# Nanobody variants at a helix-and-loop surface of thiamine-phosphate synthase

## The starting design and its site

The starting design was a 126-residue nanobody (VHH) modelled against a bacterial thiamine-phosphate synthase, an enzyme of vitamin B1 biosynthesis. All structures and effects on binding described here were computed, not measured.

Target sequence: MTDLSLHLVTDHRVPFSRLRDIVDAAVGAGVTVVQLRDKLASGGELFARTLDLADVVAGRCTFVVDDRLDIVLAARDRGARVDGIHLGQSDLPVDAARALLGPDALVGWTANTPAHLAAAAAFPEGTVDYLGVGVIRATATKPDHPQPLGVDGFAELAASTALPCVAIGGIGVDDVAALRRAGAAGVAVVSAVCAADDPGAVVRELRAAAA

Starting nanobody sequence: QVQLVESGGGLVQPGGSLRLSCAASGFSLSSEDVVFVGWFRQAPGQGLEAVAAIFPPTGFIYYADSVKGRFTISRDNSKNTLYLQMNSLRAEDTAVYYCAAGANDYGSGPRVVAYWGQGTLVTVSS

Co-folded model of the target and the binder:
């Protein structure tokens, strides 16, 4: 069972050299999943960054890539450890991704409405491993986000599914305890860590709040 | 309106060869909106398995480990057709083979839509 308790999702606006340092510090401090998310990088850039971050993570936690299944497959073909993918509602269909990745890869899916959760329940068991449910609060990191759910909206959706739900969007340290009480299997952060002067310290604080 | 039609399946002895074709209509396999085109298979009582796929945005070509070196995926854009050349066939290759394509659809908002053919049966038996 993958530990979903604390995800770091990368911020493409952070220069990659700094991002490498942030990821290294965050993994050392106890992040359980790293998701490389860079919608603006070219295919070649994203491929190189995927290989590089796979080396930085070095198997210390789960490493997934957002959106680009072709990059995940290409990186795995080169022997890099990429454990899976996270897909949004406008990305490749999750059933095609599962078929291409095989039964052992981690597949996450964004699901923000009752209709999305109903669609997730309609897939064969094992198609999707976890749901990313958000946004919790308005955030500049994902400016095209849906209307914020809040902790109560998250709780309502999480209660309606057997799949583990990871809360995402606008989350800071102060939100973690409430989201865990609301049924979150984990939380995903972006700017709380990526914009921090001391990413490792923030990760340790997030982990303490989840305990 | 989008259709994918597979052909070329049949009965073949172990060690033999088959070439599957997938004729596309209603969209172009060479369109910049294509995210992947590929072949999937399902053996009786088994789940769906990806066999081979082309990802035009990166040019990456995927093959399942079980078929590497034996199968070759290709496309002929002038005929709007995807191919799977299957050599050195084995009994475990017996399955219904499906052609599939994923493409960006900008109708009510950007999303990738998957299109599936109806399948063609390949039986490898002595």
């Amino acid at each position: 069972m993958t530990d979903l308790s604390l995800h770091l999702v990368t911020d493409h606006r952070v220069p990659f050299s700094r991002l490498r340092d942030i990821v290294d510090a965050a993994v050392g401090a106890g992040v359980t999943v790293v998701q490389l998310r860079d919608k603006l990088a070219s295919g070649g850039e994203l491929f190189a960054r995927t290989l590089d971050l796979a080396d930085v993570v070095a198997g210390r936690c789960t490493f997934v890539v957002d959106d680009r299944l072709d990059i995940v497959l290409a990186a795995r073909d080169r022997g890099a450890r990429v454990d899976g993918i996270h897909l949004g509602q406008s990305d490749l269909p999750v059933d095609a991704a599962r078929a291409l990745l095989g039964p052992d890869a981690l597949v996450g899916w964004t699901a923000n409405t009752p209709a999305h959760l109903a669609a997730a329940a309609a897939f064969p068991e094992g198609t999707v491993d976890y749901l990313g449910v958000g946004v919790i609060r308005a955030t500049a990191t994902k400016p095209d986000h849906p209307q914020p759910l809040g902790v109560d909206g998250f709780a309502e959706l999480a209660a309606s599914t057997a799949l583990p739900c990871v809360a995402i969007g606008g989350i800071g340290v102060d939100d973690v305890a409430a989201l865990r009480r609301a049924g979150a299997a984990g939380v995903a952060v972006v700017s709380a860590v990526c914009a921090a002067d001391d990413p490792g310290a923030v990760v340790r604080e997030l982990r303490a709040a989840a305990a | 309106q989008v259709q994918l039609v597979e052909s070329g399946g049949g009965l073949v002895q172990p060690g033999g060869s088959l070439r599957l074709s997938c004729a596309a209509s209603g969209f172009s396999l060479s369109s910049e909106d294509v995210v992947f085109v590929g072949w999937f298979r399902q053996a009786p009582g088994q789940g769906l398995e990806a066999v081979a796929a082309i990802f035009p945005p990166t040019g990456f070509i995927y093959y399942a480990d079980s078929v590497k070196g034996r199968f070759t995926i290709s496309r002929d854009n002038s005929k709007n057709t995807l191919y799977l050349q299957m050599n050195s066939l084995r009994a475990e290759d017996t399955a219904v083979y499906y052609c599939a394509a994923g493409a960006n659809d900008y109708g009510s908002g950007p999303r990738v839509v998957a299109y599936w053919g109806q399948g063609t049966l390949v039986t490898v038996s002595s």

Residues were numbered sequentially along each chain, not by an antibody convention. The nanobody sat across two helical segments of the target and a neighbouring loop. CDR2 covered the first segment, where binder F55, F60 and Y62 gathered around target L73 and binder T58 formed a hydrogen bond with target D70. Nearby, framework K68 made a salt bridge with target D77.

The second segment, containing target A96, A99 and L100, was met by F36 of CDR1 and by framework F40, L48 and A50. CDR3 lay along the target loop from S90 to P93, touching it through binder R111 and V112. Each variant carried a single swap and was compared with the baseline, meaning the best design up to that point.

## CDR2 and the helix around target L73

The T58V swap in CDR2 was predicted to be strongly deleterious. Threonine had formed a hydrogen bond with target D70, and the valine variant could not be placed reliably on the target. Valine has nearly the same size and branching but carries a methyl group in place of the hydroxyl, which suggested that the hydrogen bond was the important feature.

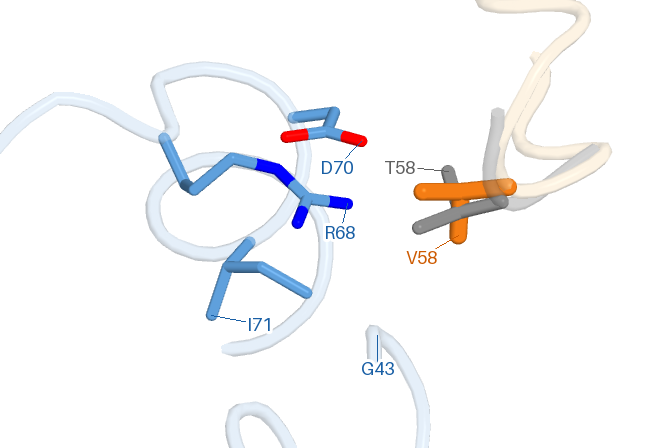
Binder swap T58V, with the old side chain in gray, the new one in orange, and target G43, R68, D70 and I71 in blue. In every panel, a dashed line is a polar contact in that particular model; the description keeps to bonds found in a majority of the models.

F55Y, in the same loop, was also predicted to be highly deleterious. The phenylalanine ring had rested against target D70, L73 and L100, whereas tyrosine gave no dependable model of the complex. The added hydroxyl may have lacked either room or a suitable partner beside the leucines, where burying a polar group would be costly.

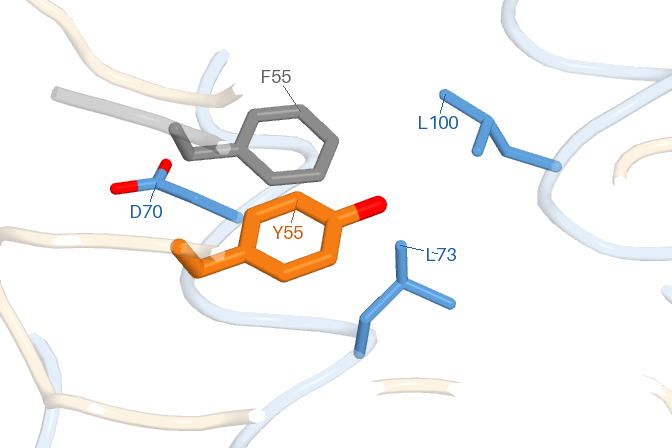
Binder swap F55Y with target D70, L73 and L100.

## CDR3 and the loop around target L92

A large deleterious effect was predicted for P110L in CDR3. Proline had only grazed target S90, yet with leucine the binding arrangement became uncertain. So slight a contact did not explain the result. Proline restricts the backbone, and it may have held the adjacent binder R111 and V112 in position against the target loop.

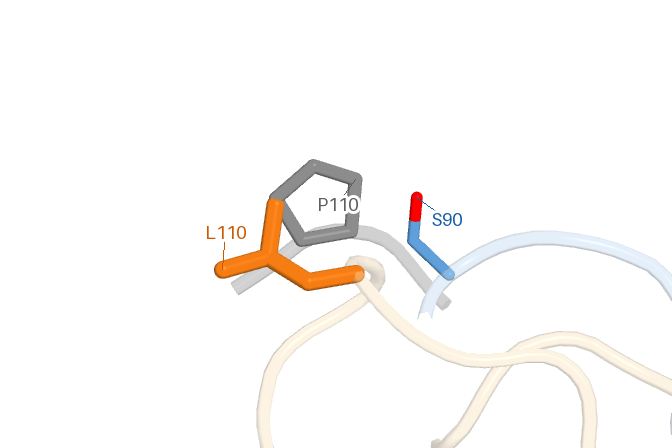
Binder swap P110L beside target S90.

Tyrosine at the same position, P110Y, was likewise predicted to be strongly deleterious. Again, replacing a residue at the very fringe of the interface left no well-defined complex. The shared outcome for an aliphatic and an aromatic side chain was consistent with a role for proline in shaping CDR3, although both replacements might simply have been too large.

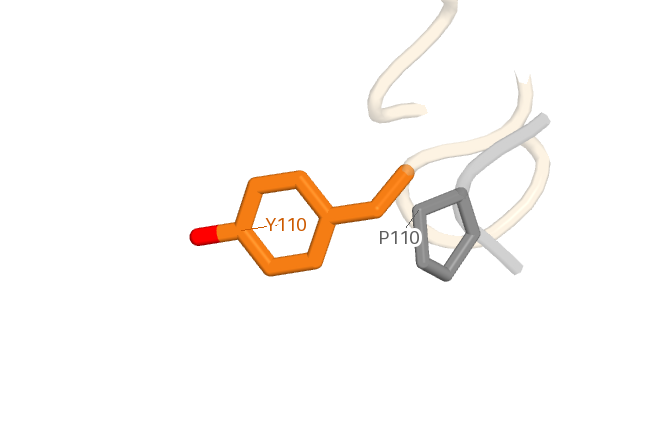
Binder swap P110Y, with no target residue near enough to be drawn.

The G102F swap, also in CDR3, was predicted to be strongly beneficial. Glycine had made no persistent contact with the target, while the new ring packed against target L92, P93 and A96. These residues form a nonpolar patch where the loop meets the second helical segment, and covering it with a broad hydrophobic side chain probably accounted for the gain.

Contacts also shifted elsewhere. Binder F55 reached target L69, and binder A50 exchanged its backbone hydrogen bond with target A99 for a packing contact. Binder F40 lost touch with A99, and the salt bridge between binder K68 and target D77 opened. The variant improved despite these losses, and G102F was carried forward in the new baseline.

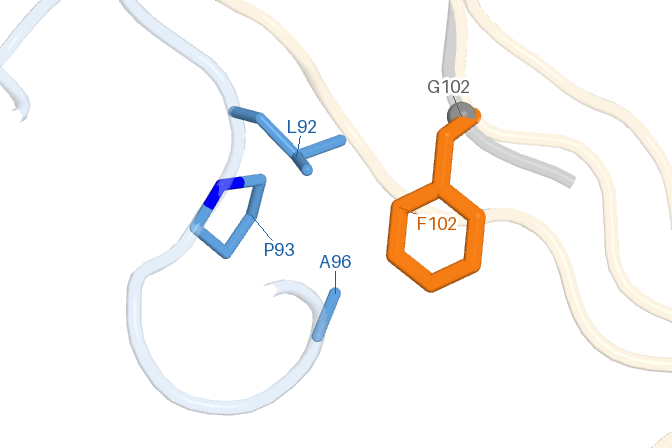
Binder swap G102F with target L92, P93 and A96.

## Nonpolar side chains across the CDRs

On this baseline, F60E in CDR2 was predicted to be severely deleterious. Phenylalanine had lain along the target helix over L73, A74 and D77, and no reliable placement emerged for the glutamate variant. The swap removed a flat nonpolar surface and brought a negative charge toward target D70 and D77, so lost packing and repulsion could both have contributed.

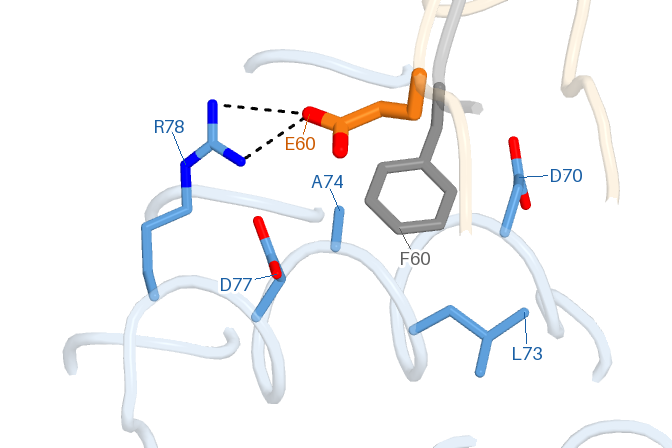
Binder swap F60E with target D70, L73, A74, D77 and R78.

In CDR1, the prediction for F36K was strongly deleterious. The original ring had contacted target L92 and A96, part of the patch also covered by binder F102. With lysine, the nanobody had no clearly defined position on the target. A charged amine was probably a poor match for a surface that offered nothing to replace its surrounding water.

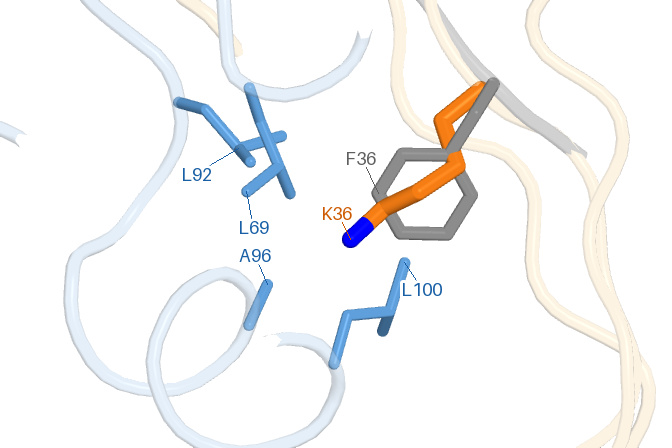
Binder swap F36K, laid onto the earlier design's pose, with target L69, L92, A96 and L100.

The F60M variant was predicted to be highly deleterious as well. The ring's contacts with target L73, A74 and D77 gave way to a complex too uncertain to interpret. Because methionine is uncharged and hydrophobic, repulsion could not be the whole explanation for the sensitivity of position 60. The breadth and rigidity of the ring appeared to matter too.

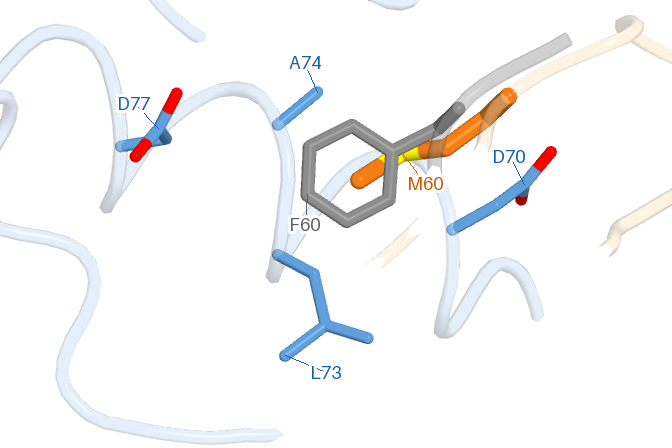
Binder swap F60M with target D70, L73, A74 and D77.

Exchanging the recently introduced CDR3 ring for valine, F102V, was predicted to be strongly deleterious. Phenylalanine had spanned target L92, P93 and A96, but valine supported no convincing bound arrangement. Taken with the earlier glycine, this suggested that position 102 needed enough reach to cover the patch, which a short, branched side chain would lack.

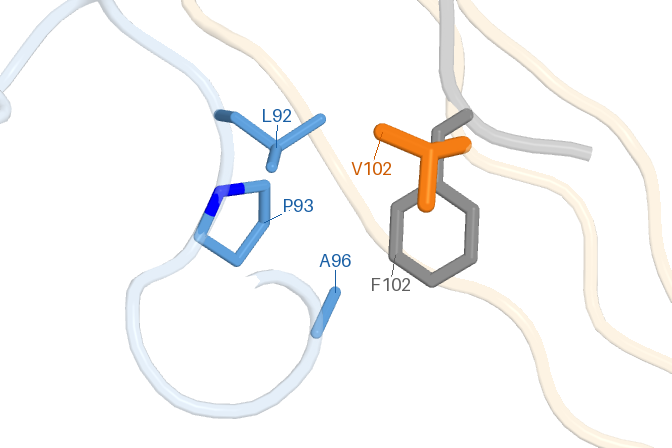
Binder swap F102V with target L92, P93 and A96.

Further along CDR3, V112D had a large deleterious effect in the prediction. Valine had packed against target D91, L92 and P93 while its backbone formed a hydrogen bond with that of target S90. The aspartate variant could not be positioned with any certainty. Its carboxylate would probably have faced both nonpolar side chains and the like charge of target D91.

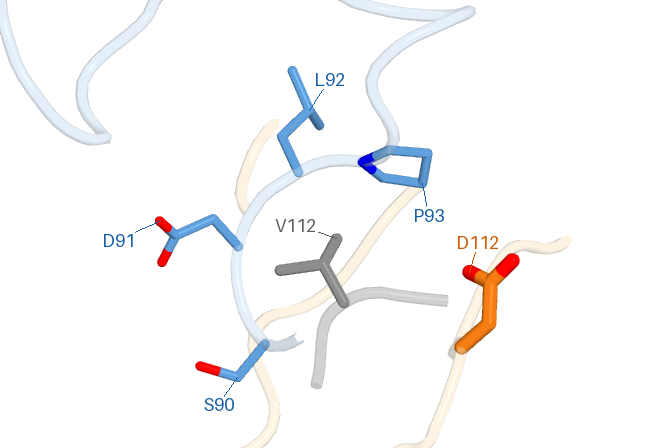
Binder swap V112D, superimposed on the earlier design's pose, with target S90, D91, L92 and P93.

F36D in CDR1 was predicted to be severely deleterious. The swap removed the ring that had covered target L92 and A96, and no trustworthy model of the complex remained. Since positive and negative replacements fared alike, the likely cause was the exchange of nonpolar bulk for a charge of either sign. The baseline still differed from the start only by G102F.

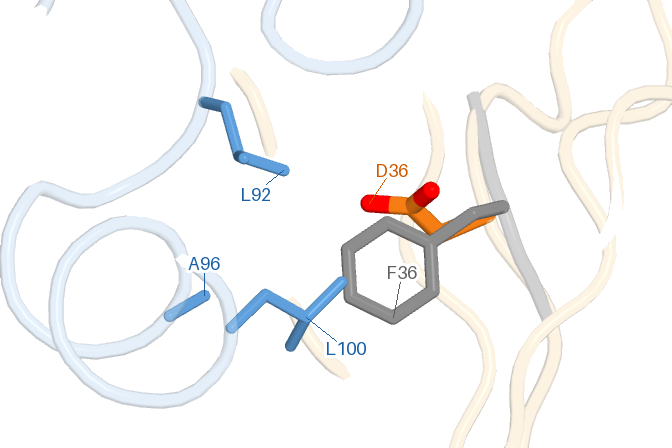
Binder swap F36D, laid onto the earlier design's pose, with target L92, A96 and L100.

## The polar borders near target R68 and D91

The P57D swap in CDR2 was predicted to be beneficial. Proline had only brushed target R68 and D70, whereas aspartate formed a salt bridge with R68. The new carboxylate also lay close to the like charge of target D70, and the backbone hydrogen bond between binder V112 and target S90 was lost. Attraction to the arginine apparently outweighed these costs. P57D was kept, joining G102F in the baseline.

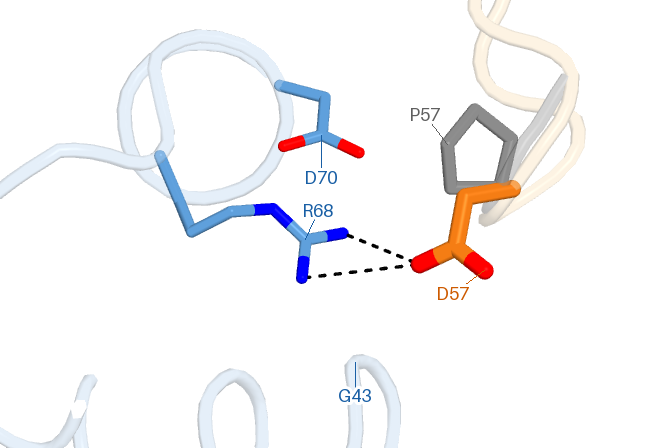
Binder swap P57D with target G43, R68 and D70.

Against the updated baseline, V112N was predicted to be strongly deleterious. Asparagine still packed against target L92 and P93, and it replaced valine's packing on target D91 with a hydrogen bond to that residue's backbone. Elsewhere, binder F102 lost contact with target L92, and binder A50 with target A99.

Several apparently favorable changes did not compensate: binder F36 reached target L100, binder F40 regained target A99, binder K68 paired again with target D77, and binder D57 no longer lay close to target D70. Together with V112D, the result suggested that nonpolar coverage of this loop was worth more than an added polar interaction.

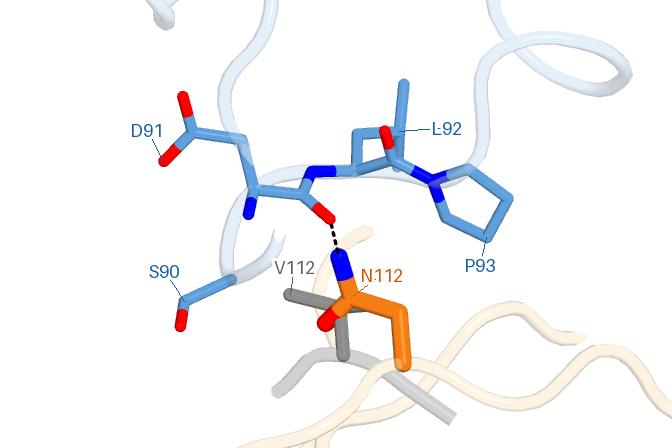
Binder swap V112N with target S90, D91, L92 and P93.

## The CDR2 face and neighbouring CDR1

For F60L, the predicted effect was deleterious. Leucine retained the contacts with target L73 and A74 but touched target D70 in place of D77. Unlike glutamate and methionine, which had been tested on the previous baseline, it gave a defined complex and a less severe loss. A branched hydrophobic side chain seemed to reproduce part of the ring's packing without extending as far along the helix.

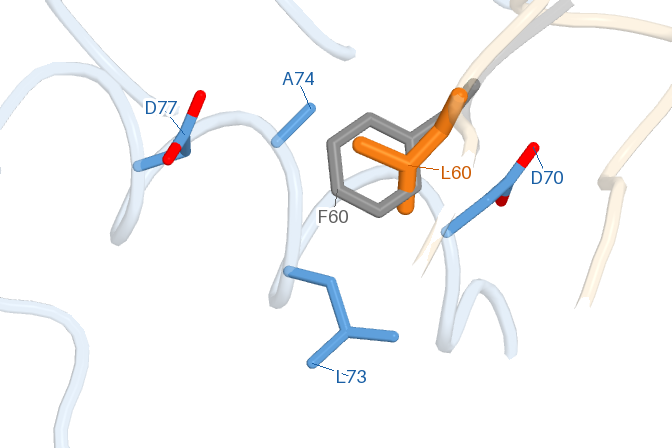
Binder swap F60L with target D70, L73, A74 and D77.

Glutamate at position 58, T58E, was predicted to be highly deleterious. The hydrogen bond to target D70 disappeared, and the longer side chain rested against target G43 instead. Binder F55 also lost target L100, and binder A50 lost target A99. As in the V112N variant, binder F36, F40 and K68 gained contacts with target L100, A99 and D77, respectively, and binder D57 was no longer near target D70. A charged glutamate cannot donate a hydrogen bond to aspartate, so the outcome again pointed to the threonine hydroxyl.

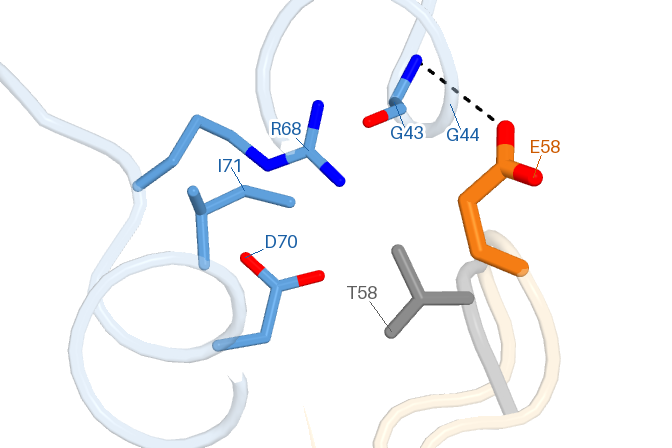
Binder swap T58E with target G43, G44, R68, D70 and I71.

A53Y, at the base of CDR2, was predicted to be strongly deleterious. Alanine had made only marginal contact with target L100, and enlarging it to tyrosine left the binding geometry unresolved. The contacts did not establish a cause. One possibility was crowding, since binder F40, A50, F55 and Y62 already surrounded that leucine.

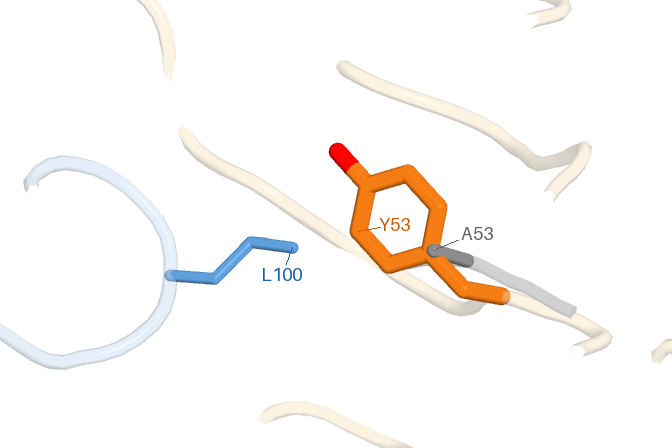
Binder swap A53Y beside target L100.

A large deleterious effect was also predicted for T58R. Although arginine could in principle pair with target D70, threonine's hydrogen-bond partner, the variant yielded no credible bound arrangement. Nonpolar, acidic and basic replacements had thus all been disfavored. Position 58 appeared to need a short hydrogen-bond donor at the proper distance, and complementary charge on a long side chain was no substitute.

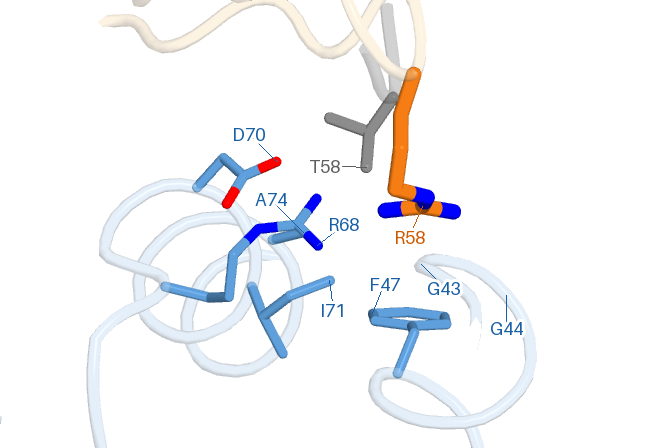
Binder swap T58R with nearby target residues including G43, F47, R68, D70 and I71.

In CDR1, V35W was predicted to be deleterious. Valine had packed against target L92. Tryptophan kept that contact and extended to target D67, while binder F36 gained target L100. These added contacts did not explain the decline, though the bulky indole may have strained CDR1 or partly shielded the target aspartate from water. Valine was retained.

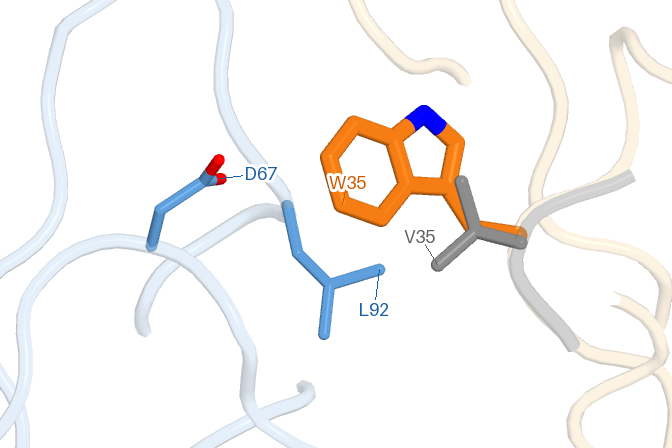
Binder swap V35W with target D67 and L92.

## The interface as a whole

The best design overall carried G102F and P57D. Relative to the start, the pair was predicted to be strongly beneficial, and the resulting interface was modelled with confidence.

Final nanobody sequence: QVQLVESGGGLVQPGGSLRLSCAASGFSLSSEDVVFVGWFRQAPGQGLEAVAAIFPDTGFIYYADSVKGRFTISRDNSKNTLYLQMNSLRAEDTAVYYCAAFANDYGSGPRVVAYWGQGTLVTVSS

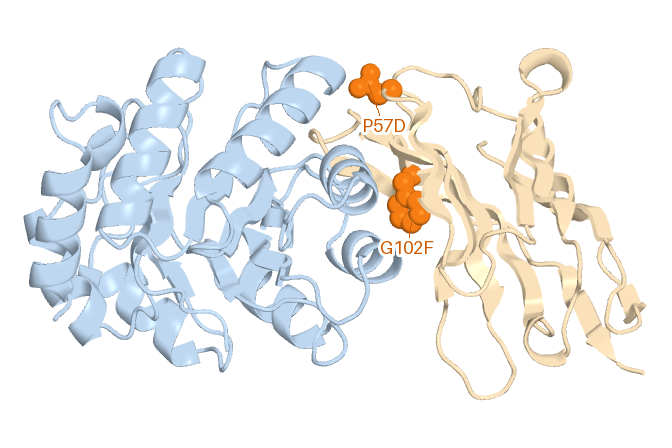
The whole final complex, with the target in pale blue, the binder in pale orange, and the changed side chains D57 and F102 as orange spheres.

The predictions favored a binder that covered the target's nonpolar surfaces with closely fitted aromatic rings. Around target L92, P93 and A96, this meant phenylalanine at binder positions 36 and 102, flanked by compact valines at 35 and 112. Along the helix bearing target L73, it meant phenylalanine at binder positions 55 and 60. Binder Y62, F40 and A50 completed the packing around target L100, although they were not varied. At the polar border, short side chains with specific partners were preferred: binder T58 for a hydrogen bond to target D70, and binder D57 for a salt bridge to target R68.

The predictions disfavored charge at binder positions 36, 60 and 112, and even uncharged polar groups at 55 and 112. They also weighed against smaller hydrophobic substitutes for the rings at 60 and 102, large aromatics at 35 and 53, and replacement of T58 or P110. Extra contacts alone did not ensure better predicted binding, which depended on side chains whose size, shape and polarity suited the surface opposite them.